# Shaping a nanobody against a NifU domain protein

The target was the NIF system FeS cluster assembly NifU N-terminal domain-containing protein from the Parcubacteria group.

Target sequence: MEDELYKEYILQTYRNPRNKYAIIDPDVIGKESNTLCGDEITIYAHVHNGVVTTMSFTGDGCAISQAASSLLTEYAKGKQLKEIQNMTHKDIEQLLGISLSMVRARCALLPIHALRHAKKVAHNNTYVGN

Starting nanobody, numbered sequentially along the chain: EVQLVESGGGLVQPGGSLRLSCAASDYLSSFRAIGWYRQAPGKGREFVAAIDRGGNTNYADSVKGRFTISRDNSKNTVYLQMNSLRAEDTAVYYCAALDSTSTYTTYWGQGTQVTVSS

The predicted pose of the binder on its target:
Amino acid sequence: MEDELYKEYILQTYRNPRNKYAIIDPDVIGKESNTLCGDEITIYAHVHNGVVTTMSFTGDGCAISQAASSLLTEYAKGKQLKEIQNMTHKDIEQLLGISLSMVRARCALLPIHALRHAKKVAHNNTYVGN
Amino acid sequence: EVQLVESGGGLVQPGGSLRLSCAASDYLSSFRAIGWYRQAPGKGREFVAAIDRGGNTNYADSVKGRFTISRDNSKNTVYLQMNSLRAEDTAVYYCAALDSTSTYTTYWGQGTQVTVSS
Repeated sequence: MEDELYKEYILQTYRNPRNKYAIIDPDVIGKESNTLCGDEITIYAHVHNGVVTTMSFTGDGCAISQAASSLLTEYAKGKQLKEIQNMTHKDIEQLLGISLSMVRARCALLPIHALRHAKKVAHNNTYVGN
Repeated sequence: EVQLVESGGGLVQPGGSLRLSCAASDYLSSFRAIGWYRQAPGKGREFVAAIDRGGNTNYADSVKGRFTISRDNSKNTVYLQMNSLRAEDTAVYYCAALDSTSTYTTYWGQGTQVTVSS
């Protein structure tokens, strides 16, 4: 009963994700893949004085990794980037509303790992042409 | 180096339509996303619309329902169909693209002027 309700919540989030799009001019961008699940997630962010103003994701993967990415990117708005990068397994379980097996935890942590390995992008605001 | 060339700007009356084009010097699949920004006089550059490699689109709230981004991969071209134009849409419109490599470079076009005036 309870597992069926959480399963449907994750599937609904997977089917209708929030923040699934690319940012063309990101301040921070990171990518991570998980060969065990076949997942790949790219995280994009705008950051001002260490605070996330916008966060989004693209990529393919299982329902768990997609739902985690959708919920995390929504949660991150207004938070310190370092706070998000330091989230733990327990934090992701709380965000998803479920307990995770070791295998599923790897999928759910994918967006966190992408952010931990993210690069700060130098903005080059150069116009092409004369 | 990647070049983006915009065209299709011009003078149009309020309520009118324009279609902007952005021709890329590389395959569209070489970008994570490509889209449009605009800059009105005395204002900062603002996001308008984007389409990613998988075909997912994203729009600024100010243009939702009026503007449509699309692409033609065979012509390496992205389009912005602008309907129900208003005076506040007057700006230079820039094409921008984020490459798919680990350098994460954003390329910018030269811009095309759109003026909405009676």

All the structures and binding effects here were computed, so experiments might tell a different story.

## CDR1 and CDR3 around target Ile24

Introducing G35F and Y104I into the binder sharply lowered its predicted affinity. Binder Gly35 had grazed target Ile24, while Tyr104 had rested against target Ile29 and Lys119. The variant could not be placed reliably. Crowding at 35 or loss of the ring at 104 could have been responsible.

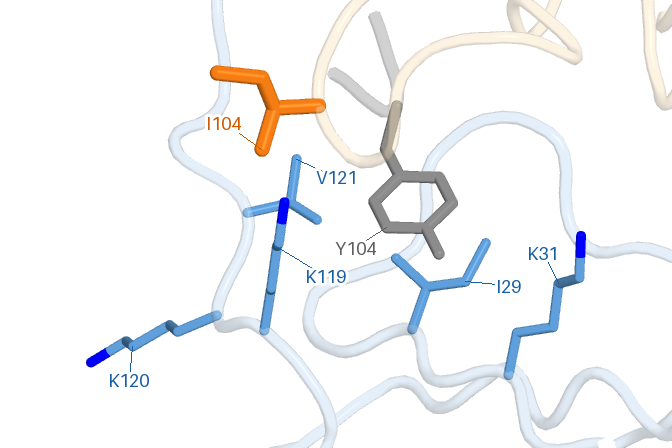
Y104I laid onto the earlier pose near target Ile29 and Lys119, with the old side chain gray, the new one orange and target residues blue. Dashes in these pictures mark polar contacts in a single prediction; the text counts only contacts that most of the models share.

With L98D, expected affinity declined steeply from the starting design, still the current lead. In CDR3, Leu98 had nestled against target Ile24, Pro26 and Tyr44. Aspartate left no dependable pose, probably because burying a charge in that greasy patch was costly.

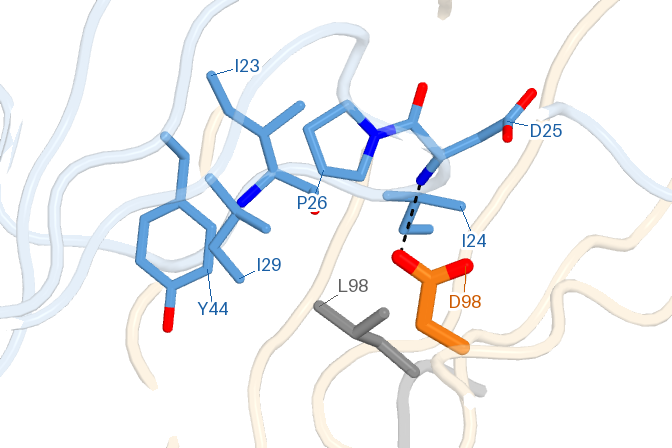
L98D beside target Ile24, Pro26 and Tyr44.

## The CDR1 edge and the target's Ala122 segment

The modelled grip of the R32L and T105R variant tightened, making it the current lead. Binder Arg32 had sat near the similarly charged target Lys31; leucine instead brushed target Ala22, Ile29 and Tyr44. In CDR3, Arg105 just reached target Asn124, where threonine had made no lasting contact. Relief of repulsion seemed plausible, but neither swap was tested alone.

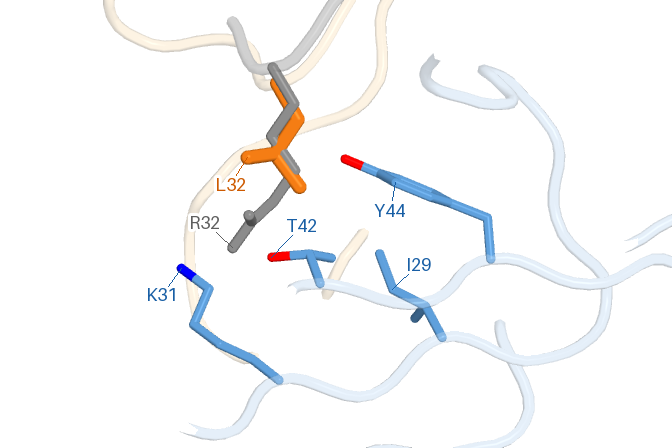
R32L near target Ile29, Lys31 and Tyr44.

Carrying S30R as well, the binder improved in predicted binding and became the current lead. Neither serine nor arginine at this CDR1 position held a steady target contact. Yet CDR3 changed: Tyr104 and Thr106 gained backbone-to-backbone hydrogen bonds with target Ala122, Arg105 settled against that alanine, and Ser102 lost its backbone bond to target Lys119. The benefit was perhaps indirect, though the contacts did not reveal how the swap caused it.

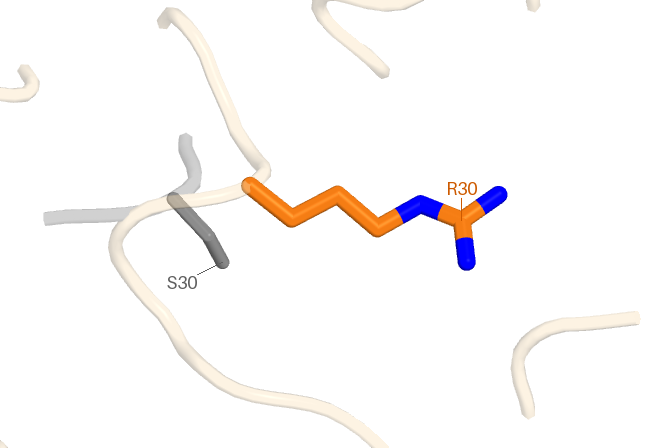
S30R, with no target residue close enough to draw.

Introducing D52T and R105P greatly lowered computed affinity. In CDR2, position 52 kept a faint contact with target Ala22 but left Thr58. Pro105 only skimmed target Val121, Ala122 and Asn124, and its neighbours lost their bonds to Ala122. Binder Tyr37 also lost its bond to the target's Asp25 backbone, while Ser102 regained its old bond. Proline's rigid ring may have distorted the backbone pairing, although D52T could have contributed.

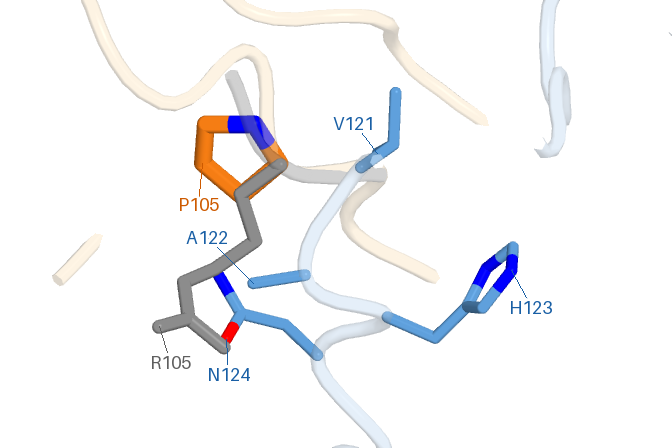
R105P alongside target Val121 through Asn124.

## The central patch and the CDR3 backbone

For A33W, predicted affinity fell far below the current lead's. The small CDR1 alanine had lain just within reach of target Ala22 and Ile24. Tryptophan yielded no convincing placement, suggesting that a light contact had not meant spare room.

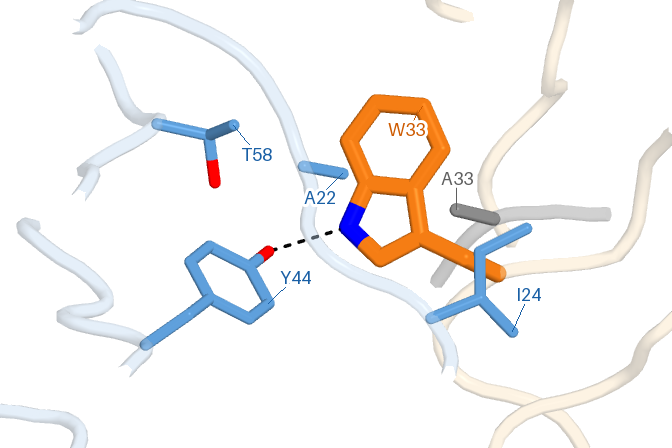
A33W near target Ala22, Ile24, Tyr44 and Thr58.

The modelled grip of the Y104G variant loosened greatly. Glycine gave up the ring's packing against target Ile29 and Lys119, merely grazing Ile29 and Val121. Binder residues 104 to 106 lost their hold on target Ala122, and Tyr37 its bond to the target's Asp25 backbone. The tyrosine probably both covered surface and steadied the loop, which flexible glycine could not do.

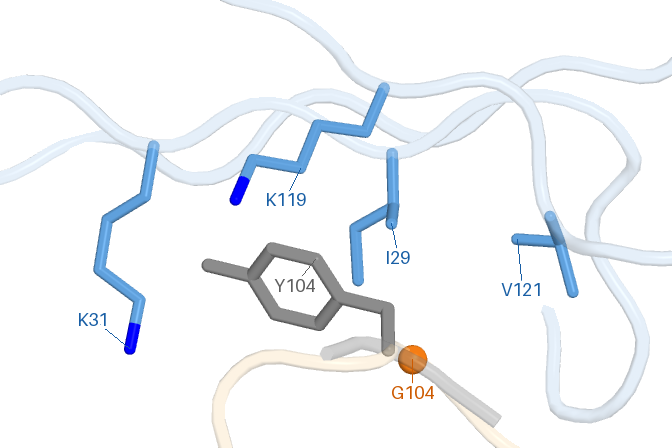
Y104G facing target Ile29, Lys119 and Val121.

Carrying L98I and T106F, the binder was badly impaired in predicted binding. Ile98 kept target Ile24 and Pro26 but exchanged Tyr44 for Val121. Phe106 added packing against target His123 but lost the hydrogen bonds to the Ile24 and Asn124 backbones. Binder Tyr104 and Arg105 also let go of target Ala122, and Trp108 of target Asp25. The new packing apparently could not repay these losses, whichever swap mattered more.

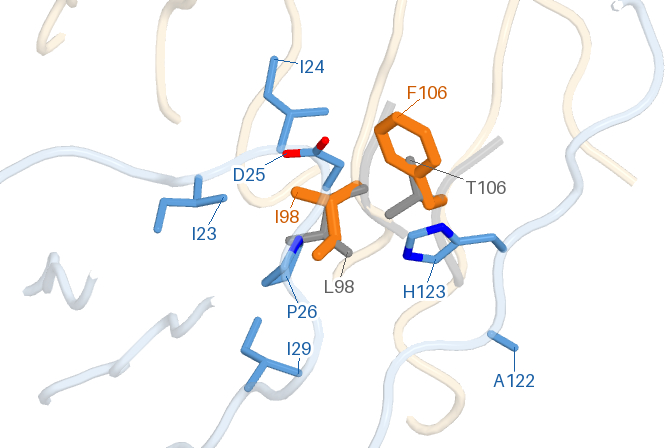
T106F and L98I among target Ile24, Pro26, Ala122 and His123.

Introducing Y107S kept expected affinity about the same, and the swap was not retained. Both side chains only brushed target Asn124, so this CDR3 ring seemed to contribute little.

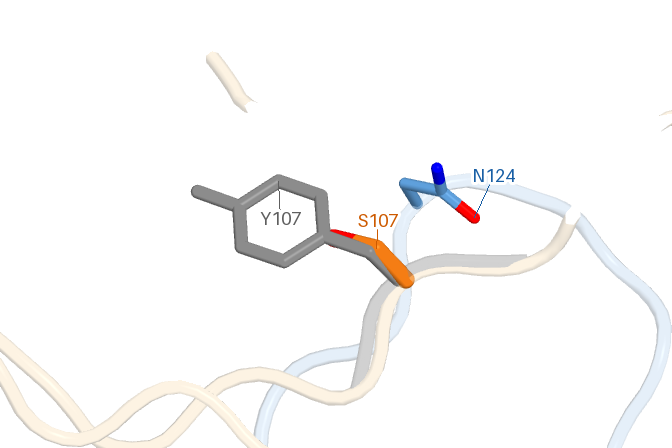
Y107S beside target Asn124.

With Y104F and R105N, computed affinity declined from the current lead. Phe104 still lay against target Ile29 and Lys119, but Asn105 made no steady contact. The backbone bonds to target Ala122 disappeared, as did binder Tyr37's bond to the target's Asp25 backbone, while Ser102 returned to target Lys119. Keeping the ring was not enough, though the missing hydroxyl and the missing arginine could not be judged separately.

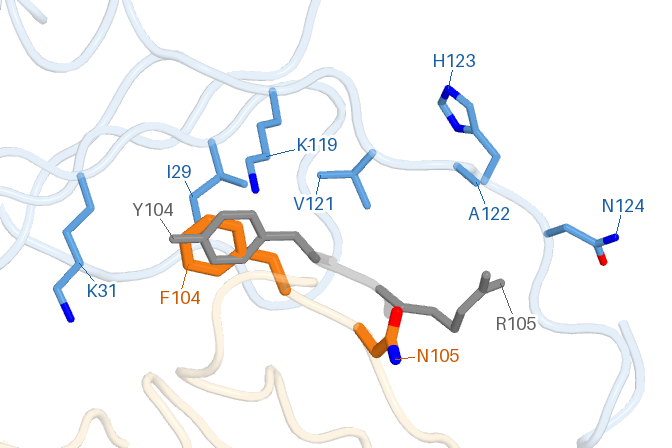
Y104F and R105N near target Ile29, Lys119 and Ala122.

The predicted grip of the L98Y variant loosened drastically. Where binder Leu98 had fitted against target Ile24, Pro26 and Tyr44, tyrosine produced no trustworthy pose. Its larger ring and polar tip probably suited that space poorly.

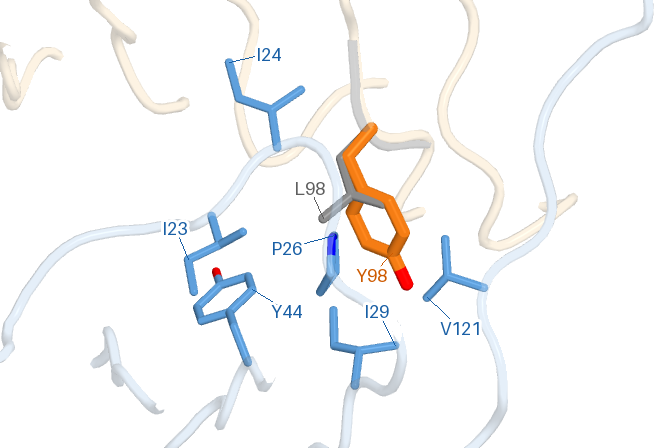
L98Y laid onto the earlier pose beside target Ile24, Pro26 and Tyr44.

Carrying L98W and S102Q, the binder was severely impaired in modelled binding, and its placement became uncertain. Binder Ser102 had only grazed target Lys119, whereas Leu98 had filled the hydrophobic patch. Excess bulk at 98 would match the tyrosine result, although glutamine could have played a part.

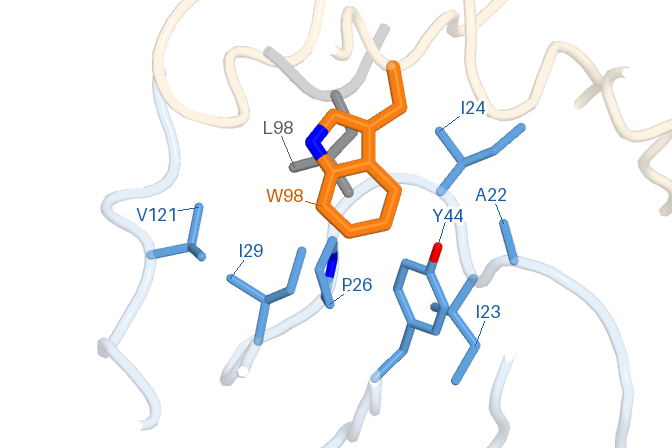
L98W among target Ile24, Pro26, Tyr44 and Val121.

## Around target Tyr21 and Ile24

Introducing I34L and Y107L left predicted affinity essentially unchanged. Binder positions 34 and 107 kept their glancing contacts with target Ile24 and Asn124, respectively. Binder Gln110 gained packing against target Tyr127 without evident benefit, and neither swap was carried forward.

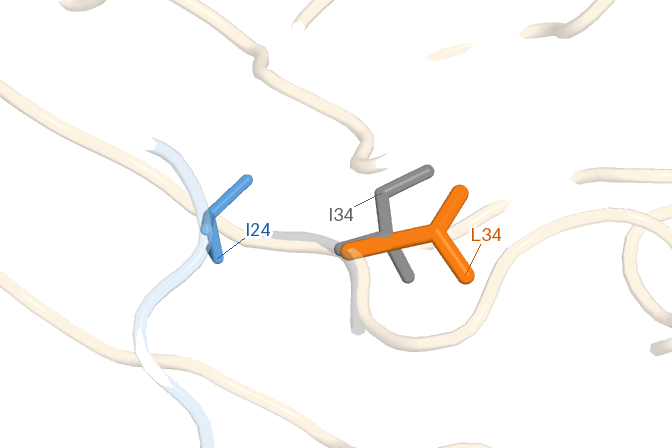
I34L near target Ile24.

For N58H, expected affinity showed no real departure from the current lead, which stayed in place. Histidine leaned on target Tyr21 as asparagine had, so either seemed adequate at this CDR2 position.

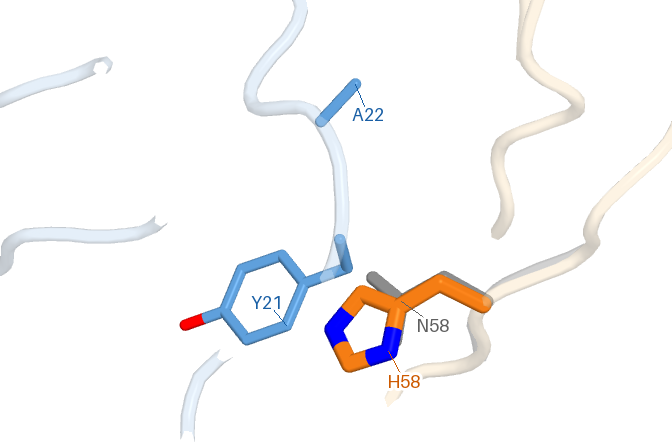
N58H beside target Tyr21 and Ala22.

The computed grip of the G35D and A96V variant loosened greatly. Both original binder residues had lightly touched target Ile24. Now the nanobody sat differently, with Asp35 forming a salt bridge to target Arg15 and Val96 grazing target Tyr14. Added charge or bulk may have disfavored the original fit, and a salt bridge elsewhere did not compensate.

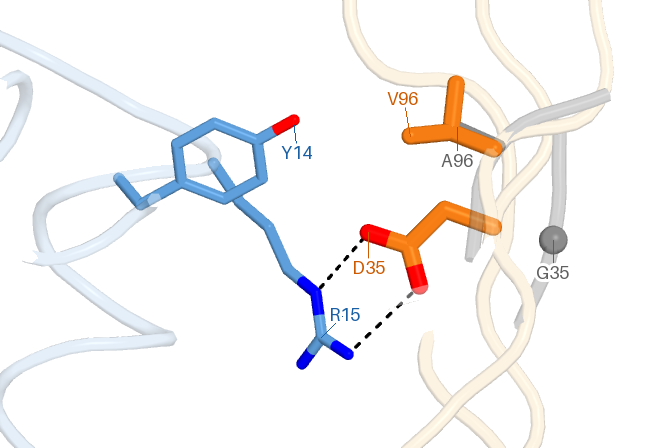
G35D and A96V near target Tyr14 and Arg15, with the old binder laid onto the new pose.

Carrying L32A and T106S, the binder was much weaker in predicted binding. Position 32 still made only faint contacts. Ser106 preserved the hydrogen bond to the target's Ile24 backbone but lost packing against Ile24 and Asp25 and backbone pairing with Ala122 and Asn124. Binder Tyr37 lost its bond to the target's Asp25 backbone, and Tyr104 its packing against target Lys119. Threonine's methyl group may have helped seat the loop, but L32A clouded that inference.

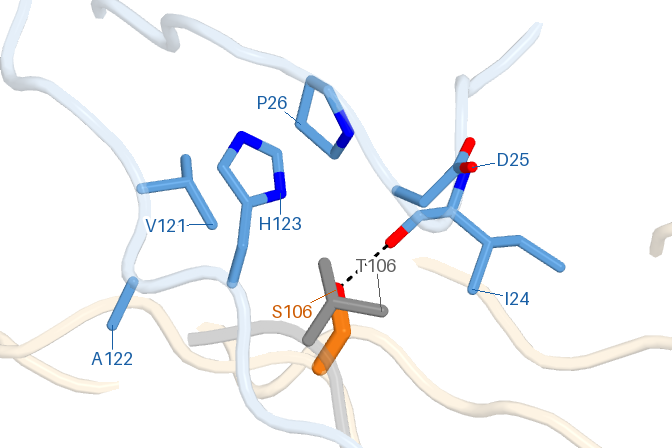
T106S among target Ile24, Asp25 and Ala122.

Introducing A33W and I34W sharply lowered modelled affinity. Light CDR1 contacts around target Ala22 and Ile24 gave way to a complex with no reliable arrangement. A33W had done as much alone, so the effect of Trp34 remained unknown.

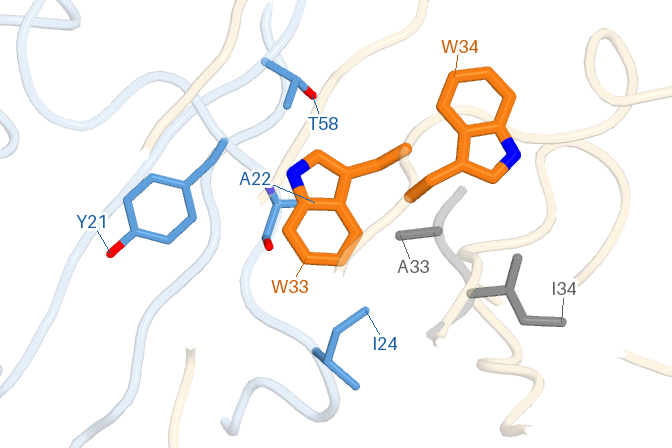
A33W and I34W near target Tyr21, Ala22, Ile24 and Thr58.

## The whole interface

The best design carried S30R, R32L and T105R. It had a confidently modelled interface and was predicted to bind far better than the starting nanobody.

Final sequence: EVQLVESGGGLVQPGGSLRLSCAASDYLSRFLAIGWYRQAPGKGREFVAAIDRGGNTNYADSVKGRFTISRDNSKNTVYLQMNSLRAEDTAVYYCAALDSTSTYRTYWGQGTQVTVSS

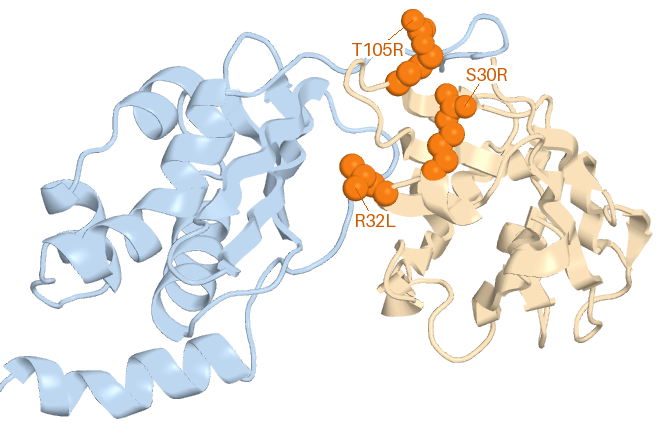
The final complex, with the target pale blue, the binder pale orange and the side chains changed by S30R, R32L and T105R as orange spheres.

So what did this target want? The predictions favored a close fit around its Ile24, with binder Leu98 against the hydrophobic patch and Ala50 alongside. In the framework, Tyr37 hydrogen-bonded to target Asp25, and Trp108 lay against target Asp25 and Tyr127. They also favored CDR3 pairing with the backbone at target Ala122, with tyrosine at 104, arginine at 105, and threonine offering both a hydroxyl and packing at 106. In CDR1, they preferred arginine at 30 and, alongside Arg105, neutral leucine at 32 near target Lys31.

Binder positions 58 and 107 tolerated the swaps tried, and 34 accepted leucine. The predictions argued against aspartate or large rings at 98, tryptophan at 33 and glycine at 104, and, less certainly because the swaps came in pairs, against enlarging Gly35, placing proline at 105 or replacing Thr106.